The target is an ASCH domain-containing protein from Halobacteria: MSEIDADDILPNDRVQQSVSDGEITQLTRGASNRYATEGDTFEIDGDAFEVAGVERRTLGDFTDADARREGSESLAAYKRRMQRVHPGDFTWDDTDEVLTYRFDRVD

The starting binder is an antibody Fv, with a heavy chain (HC) and a light chain (LC): VH: EVQLVESGGGLVKPGGSLRLSCAASGFTFSKHNMHWVRQTPEKRLEWVATINQDGDETYFPDSVKGRFTISRDNAKNSLYLQMNSLRAEDTAVYYCARMYKPPSSWNIYIMDVWGQGTTVTVSS VL: DIVMTQTPLSLSVTPGQPASISCKSSQRLLNFFLARVLNWYLQKPGQSPQLLIYYASNRYSGVPDRFSGSGSGTDFTLKISRVEAEDVGVYYCMQNLQVPKTFGGGTKVEIK

The predicted pose of the binder on its target:
Amino acid sequence: MSEIDADDILPNDRVQQSVSDGEITQLTRGASNRYATEGDTFEIDGDAFEVAGVERRTLGDFTDADARREGSESLAAYKRRMQRVHPGDFTWDDTDEVLTYRFDRVD
Amino acid sequence: EVQLVESGGGLVKPGGSLRLSCAASGFTFSKHNMHWVRQTPEKRLEWVATINQDGDETYFPDSVKGRFTISRDNAKNSLYLQMNSLRAEDTAVYYCARMYKPPSSWNIYIMDVWGQGTTVTVSS
Amino acid sequence: DIVMTQTPLSLSVTPGQPASISCKSSQRLLNFFLARVLNWYLQKPGQSPQLLIYYASNRYSGVPDRFSGSGSGTDFTLKISRVEAEDVGVYYCMQNLQVPKTFGGGTKVEIK
Repeated sequence: MSEIDADDILPNDRVQQSVSDGEITQLTRGASNRYATEGDTFEIDGDAFEVAGVERRTLGDFTDADARREGSESLAAYKRRMQRVHPGDFTWDDTDEVLTYRFDRVD
Repeated sequence: EVQLVESGGGLVKPGGSLRLSCAASGFTFSKHNMHWVRQTPEKRLEWVATINQDGDETYFPDSVKGRFTISRDNAKNSLYLQMNSLRAEDTAVYYCARMYKPPSSWNIYIMDVWGQGTTVTVSS
Repeated sequence: DIVMTQTPLSLSVTPGQPASISCKSSQRLLNFFLARVLNWYLQKPGQSPQLLIYYASNRYSGVPDRFSGSGSGTDFTLKISRVEAEDVGVYYCMQNLQVPKTFGGGTKVEIK
């Protein structure tokens, strides 16, 4: 385990605030890179968080519950949000390998 | 060999219309989002349009929105750009380009292959 | 719209010497997935643009290792460690963070 910067895994202040508020407890990235390991810690505005788990899976494994942990009401809403983040580029391939990072507040 | 070949360029008067085509080969066309990008006489590159795999989502900059329509025919491996109400500033070389997503690199989207271009000249 | 500013506008380089091209964006180019969404293209004389570097630092297939990209935030750099005659052309950066997708104005590289 190591101490990492929040910016190493959380892209901007809005996402960091959502993690800090408990609205986002999970984030998923493509499996071609690893951004953190289980047990890594980081801070958001002085509050401590940890990477509680890293799970390798495919996009076909993604559920409504996953979408809710990532800040969307449903998988359909998650896909619409991804389309807005990547206008004109976004595609969903059930076979893509991903890593899902789970976050817990430590204190 | 991945290839994209544009056609349909030409000389047209302001206010006129032109339809560009892009023939794709060497890859599964229906699995790729597609783009049009133009290069002005001053050599500036400008993105013009994007269409998703199924053709039901399209994107345009304000400069062409309402005047240009992008479409595709996946059975014919073809991409189209309908250009209406053409203006002098639409004079450019028009390229089609494919979007490529590397395997297991979810959220990486690149315009990796461009065609040779077709020239559109809008002049009185 | 995200404005992309390239410097210098042109370079004249002795063969075998290094070259460096700067691209600055009006906004940070980091997306929700931690990708630095800045690509580099080369347009050789009489040709269409070809992809060199994607997502700031990744060389596209077939691109020689003398080309490298770096940078983050708003400041990005393309380096050519030893310029060759075949590297002549106009280099463009491009952001793909948001629509409209926008390009830098180009940097012309010539051999002197």

The site has a largely hydrophobic patch around target Pro11, Val15 and Met82, where the light chain's CDR-L1 loop sits. Nearby, a target loop runs from His86 to Asp96, offering rings, backbone groups and acidic side chains. Residues are numbered sequentially along each chain, and those without an HC or LC label are the target's.

Every structure and binding outcome here is a computer prediction, with no assay behind it. Each candidate is built on the best design so far, called the reference, and compared with it.

HC Tyr109, in CDR-H3, rests against His86, Asp89 and Phe90. Does HC Y109N leave binding better or worse?

Result: Worse, by prediction. The model cannot place this candidate with confidence. A small polar asparagine probably cannot cover the target loop as the tyrosine ring does.

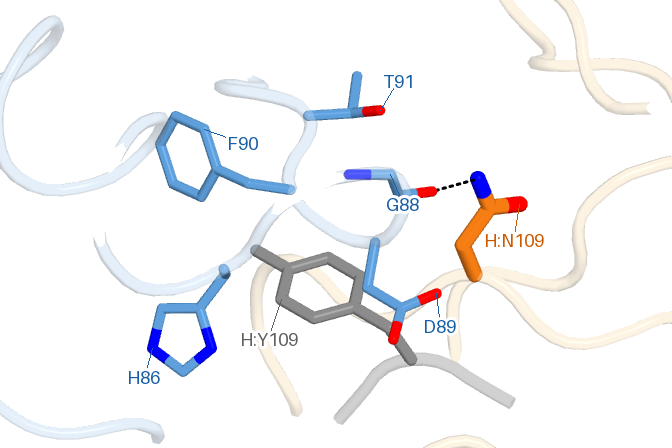
HC Y109N near target His86, Asp89 and Phe90, with the old side chain gray, the new one orange and target residues blue. Throughout, dashed lines are the polar contacts of just the one model drawn; the discussion ignores those that don't recur across predictions.

Also in CDR-H3, HC Ser105 grazes Ser32 and HC Asn107 grazes His86. What does HC S105F + HC N107G do to binding?

Result: It weakens predicted binding, and no reliable pose emerges. Added bulk from phenylalanine or added flexibility from glycine might unsettle the loop, but the two effects cannot be separated.

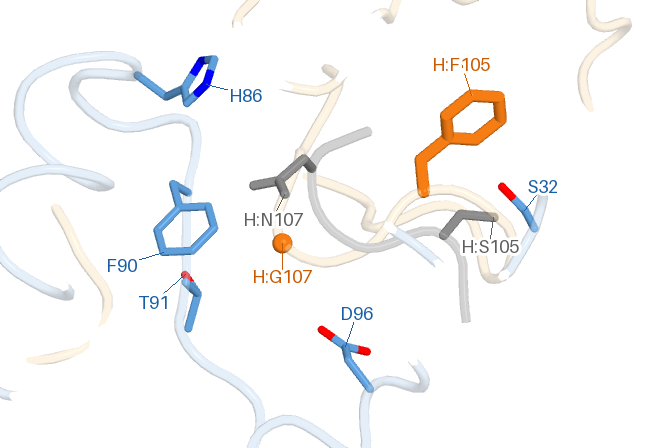
HC S105F + HC N107G with target Ser32, His86, Phe90 and Asp96.

LC Phe33, in CDR-L1, lies against Arg29, Met82 and His86 and makes a backbone hydrogen bond to Arg29. At a best estimate, does LC F33S strengthen, weaken or preserve binding?

Result: Weakens, by this estimate. The bound arrangement becomes uncertain. Serine could still make a backbone bond, so the missing ring is the likelier cause.

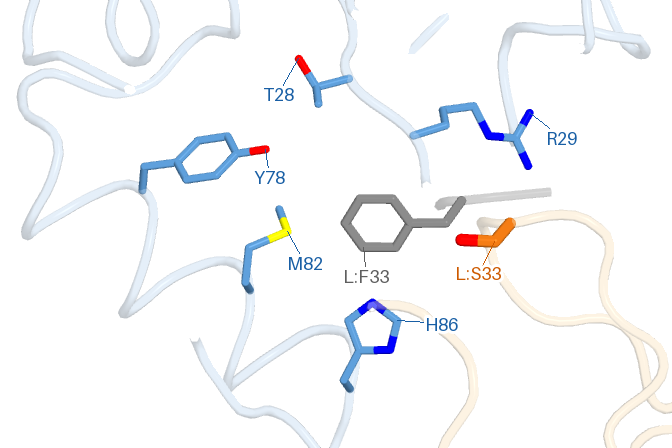
LC F33S beside target Arg29, Met82 and His86.

HC Tyr109 and LC Phe33 both touch His86, among their other partners. If the budget covers only improved binders, does HC Y109N + LC F33L qualify?

Result: It doesn't; predicted binding goes down, again without a dependable pose. HC Y109N already loses on its own, so this says little about whether leucine can stand in for LC Phe33.

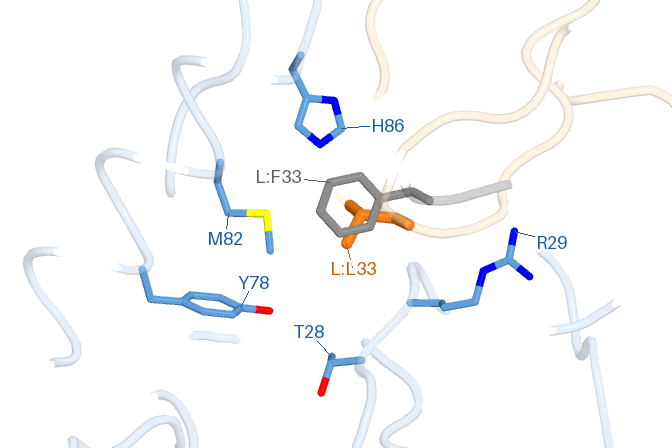
LC F33L with target Arg29, Tyr78, Met82 and His86.

In CDR-H2, HC Tyr59 leans on Pro87 and Gly88. Is binding better or worse with HC Y59I?

Result: Neither; predicted binding looks about equal, and the reference stays. Isoleucine keeps the Pro87 contact and gives up Gly88, suggesting that a hydrophobic side chain can serve here without a ring.

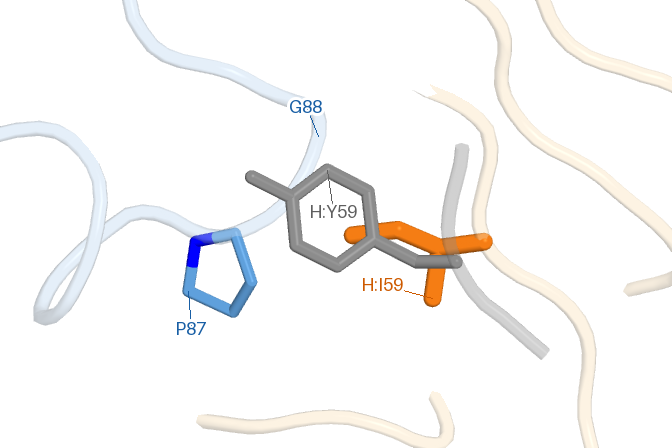
HC Y59I next to target Pro87 and Gly88.

LC Leu34, in CDR-L1, nestles among Ile9, Pro11, Arg29 and Tyr35, while HC Tyr59 still covers Pro87 and Gly88. What does HC Y59T + LC L34D do to binding?

Result: It weakens binding in the model, which settles on no trustworthy pose. Putting a charge into leucine's mostly nonpolar niche is a plausible cost, even with Arg29 nearby, though the threonine may contribute too.

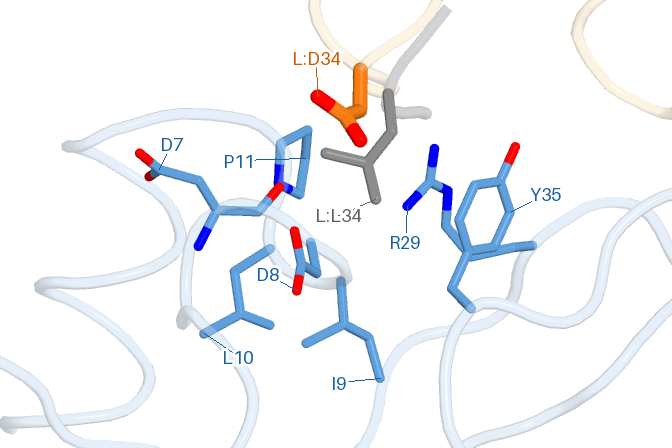
LC L34D among target Ile9, Pro11, Arg29 and Tyr35.

LC Asn31, in CDR-L1, brushes Pro11 and His86, and LC Asn96, in CDR-L3, hydrogen-bonds to Asp89. Would LC N31Q + LC N96S strengthen, weaken or preserve binding?

Result: Weaken it, by the model's estimate. The new contacts are too uncertain to read. Serine may be too short to reach Asp89, or glutamine may fit poorly; neither edit is tested alone.

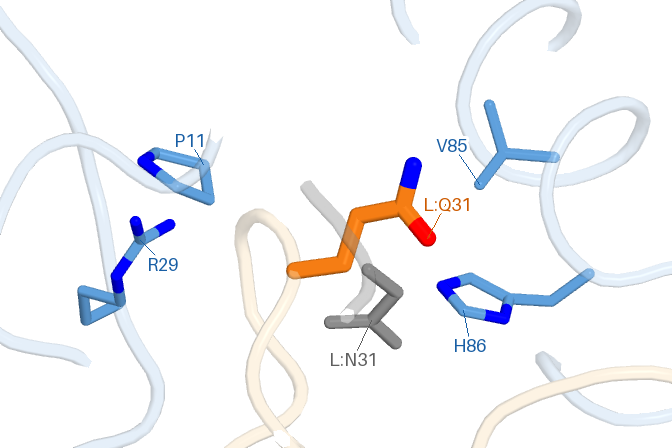
LC N31Q with target Pro11, Arg29, Val85 and His86.

HC Lys101, in CDR-H3, forms a salt bridge with Asp96. Does HC K101N make the cut if only gains count?

Result: It doesn't; computed binding falls, and the complex has no clear arrangement. Asparagine is shorter and neutral, so losing the charge pair is the likely reason.

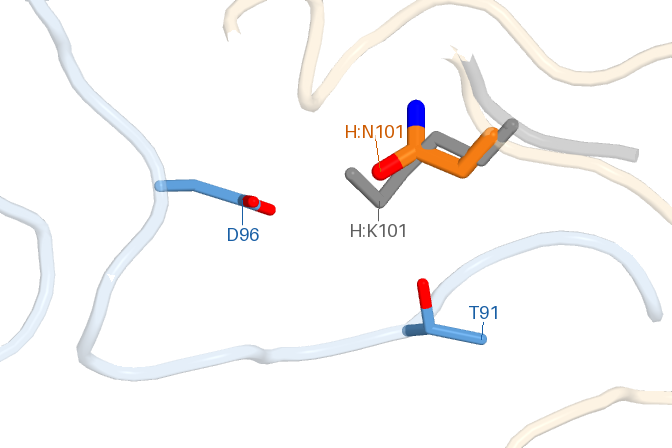
HC K101N near target Thr91 and Asp96.

HC Ser104, in CDR-H3, shares a backbone-to-backbone hydrogen bond with Ser32. Does HC S104R bind better or worse than the reference, still the starting design?

Result: Far better, by prediction, and it becomes the reference. HC Arg104 pairs its backbone with that of Glu97, on a target strand, while also lying against that residue and forming a salt bridge with it. Elsewhere, HC Lys101 gains contact with Asp93, and HC Trp106 with Arg29 and Gly30. A long, positive side chain seems to suit this acidic stretch and may seat the whole loop more snugly.

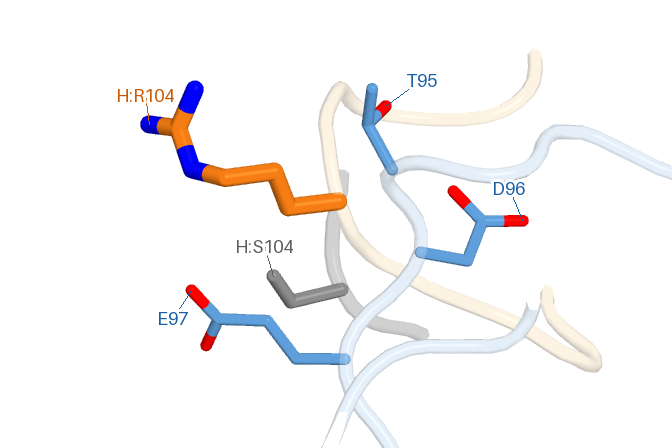
HC S104R alongside target Thr95, Asp96 and Glu97.

LC Ala35, in CDR-L1, has no consistent contact with the target. What does LC A35Q do to binding?

Result: It strengthens predicted binding and joins HC S104R in the reference. The glutamine only skims His86, so the contacts do not readily explain the gain.

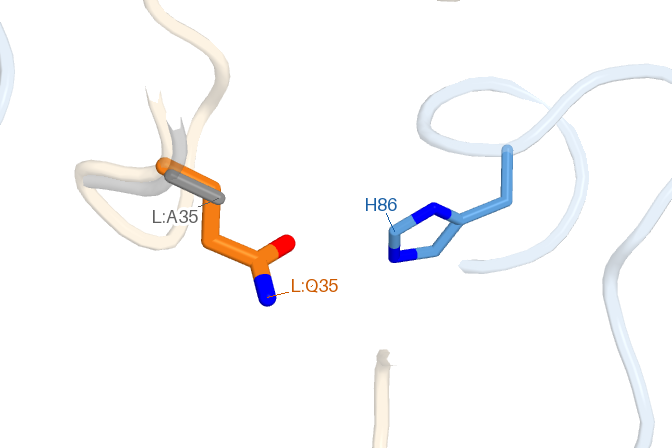
LC A35Q and target His86.

LC Leu34 still sits among Ile9, Pro11, Arg29 and Tyr35. What is the best estimate for LC L34A: stronger, weaker or unchanged binding?

Result: Much weaker, by this estimate. Alanine loses Ile9 and Tyr35 and hardly reaches Pro11 and Arg29. This single edit adds no charge, which points to leucine's hydrophobic bulk as what the niche needs.

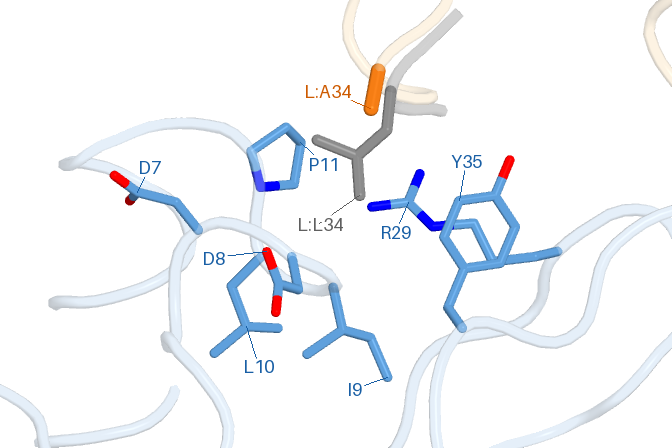
LC L34A among target Ile9, Pro11, Arg29 and Tyr35.

HC Asn33, in CDR-H1, hydrogen-bonds to the backbone of Gly88, and LC Leu97, in CDR-L3, lightly touches Val85 and Pro87. On a budget reserved for improvements, does HC N33F + LC L97V qualify?

Result: It doesn't; modelled binding goes down. The phenylalanine presses on Gly88, Asp89 and Phe90 without the hydrogen bond, and the valine makes no lasting contact. LC Phe33 gains a backbone bond to Tyr35, but LC Asn31 loses Val85, and LC Phe32 loses Leu27 and Met82. The new contacts apparently fail to repay these losses, and either edit could be responsible.

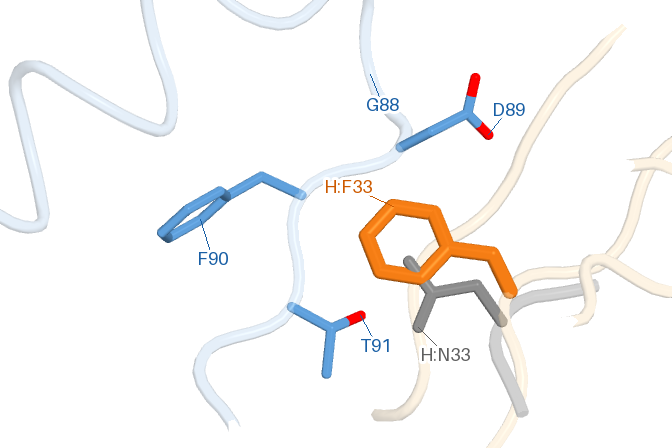
HC N33F beside target Gly88, Asp89 and Phe90.

HC Arg104 holds Glu97, and LC Leu34 fills its niche by Ile9 and Pro11. Does HC R104S + LC L34I leave binding better or worse?

Result: Far worse, by prediction. The serine only grazes Asp96 and Glu97, while the isoleucine leaves the niche and just brushes His86. HC Lys101 loses its packing against Asp93 and Asp96, and LC Phe32 loses Met82, although it and LC Phe33 pick up Arg81. Undoing the arginine probably explains much of the drop, given its effect alone. Isoleucine, which branches closer to the backbone than leucine, may add to it.

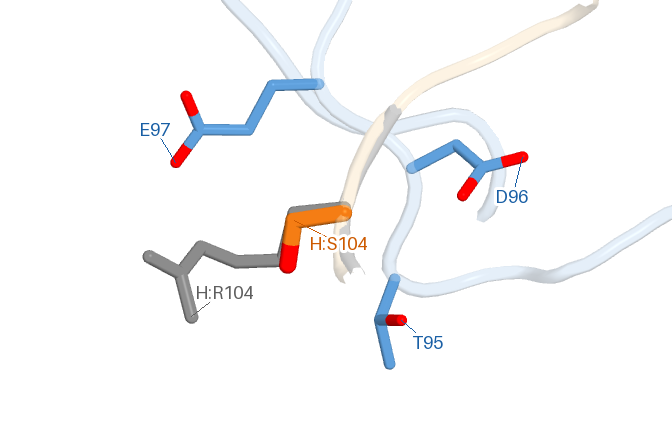
HC R104S alongside target Thr95, Asp96 and Glu97.

HC Met99, in CDR-H3, touches Asp89. LC Phe32, in CDR-L1, lies against Val15, Leu27, Met82 and Val85, with a backbone hydrogen bond to Arg29. What does HC M99L + LC F32Y do to binding?

Result: It strengthens predicted binding, and both edits are kept. Leucine retains the Asp89 contact. Tyrosine trades Leu27 for Pro11, keeps the other contacts and adds a hydrogen bond to Arg81, while HC Trp106 gains contact with Phe90. A ring that preserves hydrophobic packing and offers a hydroxyl is an appealing explanation, but the credit belongs to the pair.

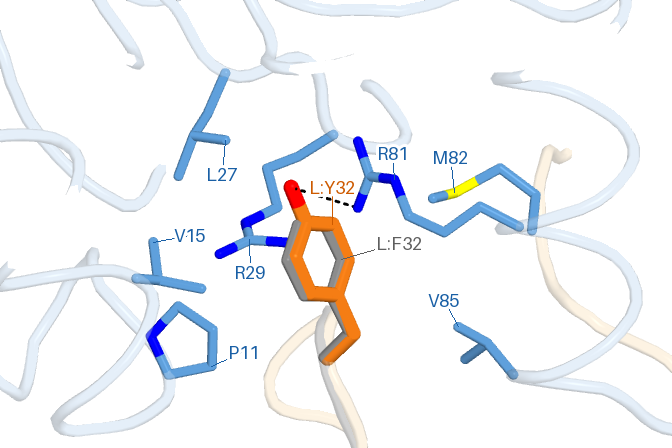
LC F32Y with target Pro11, Val15, Arg81, Met82 and Val85.

The best design carries HC M99L + HC S104R + LC F32Y + LC A35Q. Its interface is modelled with confidence, and it is predicted to bind far better than the start. Its sequence is: VH: EVQLVESGGGLVKPGGSLRLSCAASGFTFSKHNMHWVRQTPEKRLEWVATINQDGDETYFPDSVKGRFTISRDNAKNSLYLQMNSLRAEDTAVYYCARLYKPPRSWNIYIMDVWGQGTTVTVSS VL: DIVMTQTPLSLSVTPGQPASISCKSSQRLLNYFLQRVLNWYLQKPGQSPQLLIYYASNRYSGVPDRFSGSGSGTDFTLKISRVEAEDVGVYYCMQNLQVPKTFGGGTKVEIK

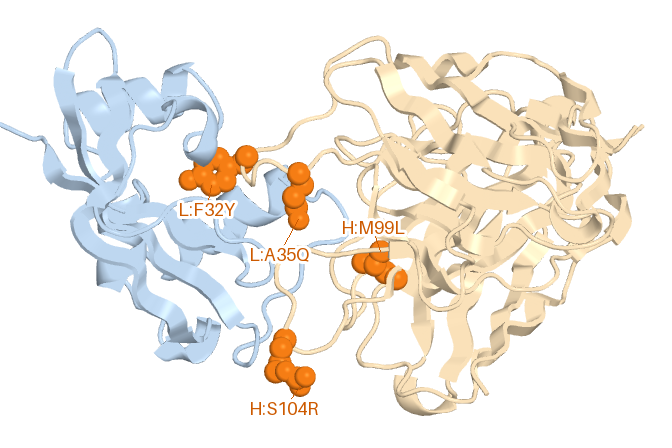
The whole final complex, with the target pale blue, the binder pale orange and side chains that differ from the start as orange spheres.

Along this target's acidic stretch, the predictions favor long, positive side chains: HC Arg104 for Glu97, and HC Lys101 for Asp93 and Asp96. Beside them they favor aromatic cover, with HC Tyr109 over His86, Asp89 and Phe90. HC Trp106 also packs broadly, though no candidate tests it.

On the hydrophobic patch, they favor a bulky CDR-L1, with rings at LC positions 32 and 33 and leucine at LC position 34. Polar partners complete the modelled interface: LC Tyr32 bonds to Arg81, LC Gln35 now bonds to His86, HC Asn33 to the Gly88 backbone, and LC Asn96 and LC Lys101 engage Asp89. HC position 59 is more forgiving and accepts isoleucine.

The predictions argue against removing the positive charges in CDR-H3 or shrinking HC Tyr109, LC Phe33 or LC Leu34. With less certainty, since the evidence comes from paired edits, they also discourage an acid at LC position 34 and replacing the asparagines that bond to Gly88 and Asp89.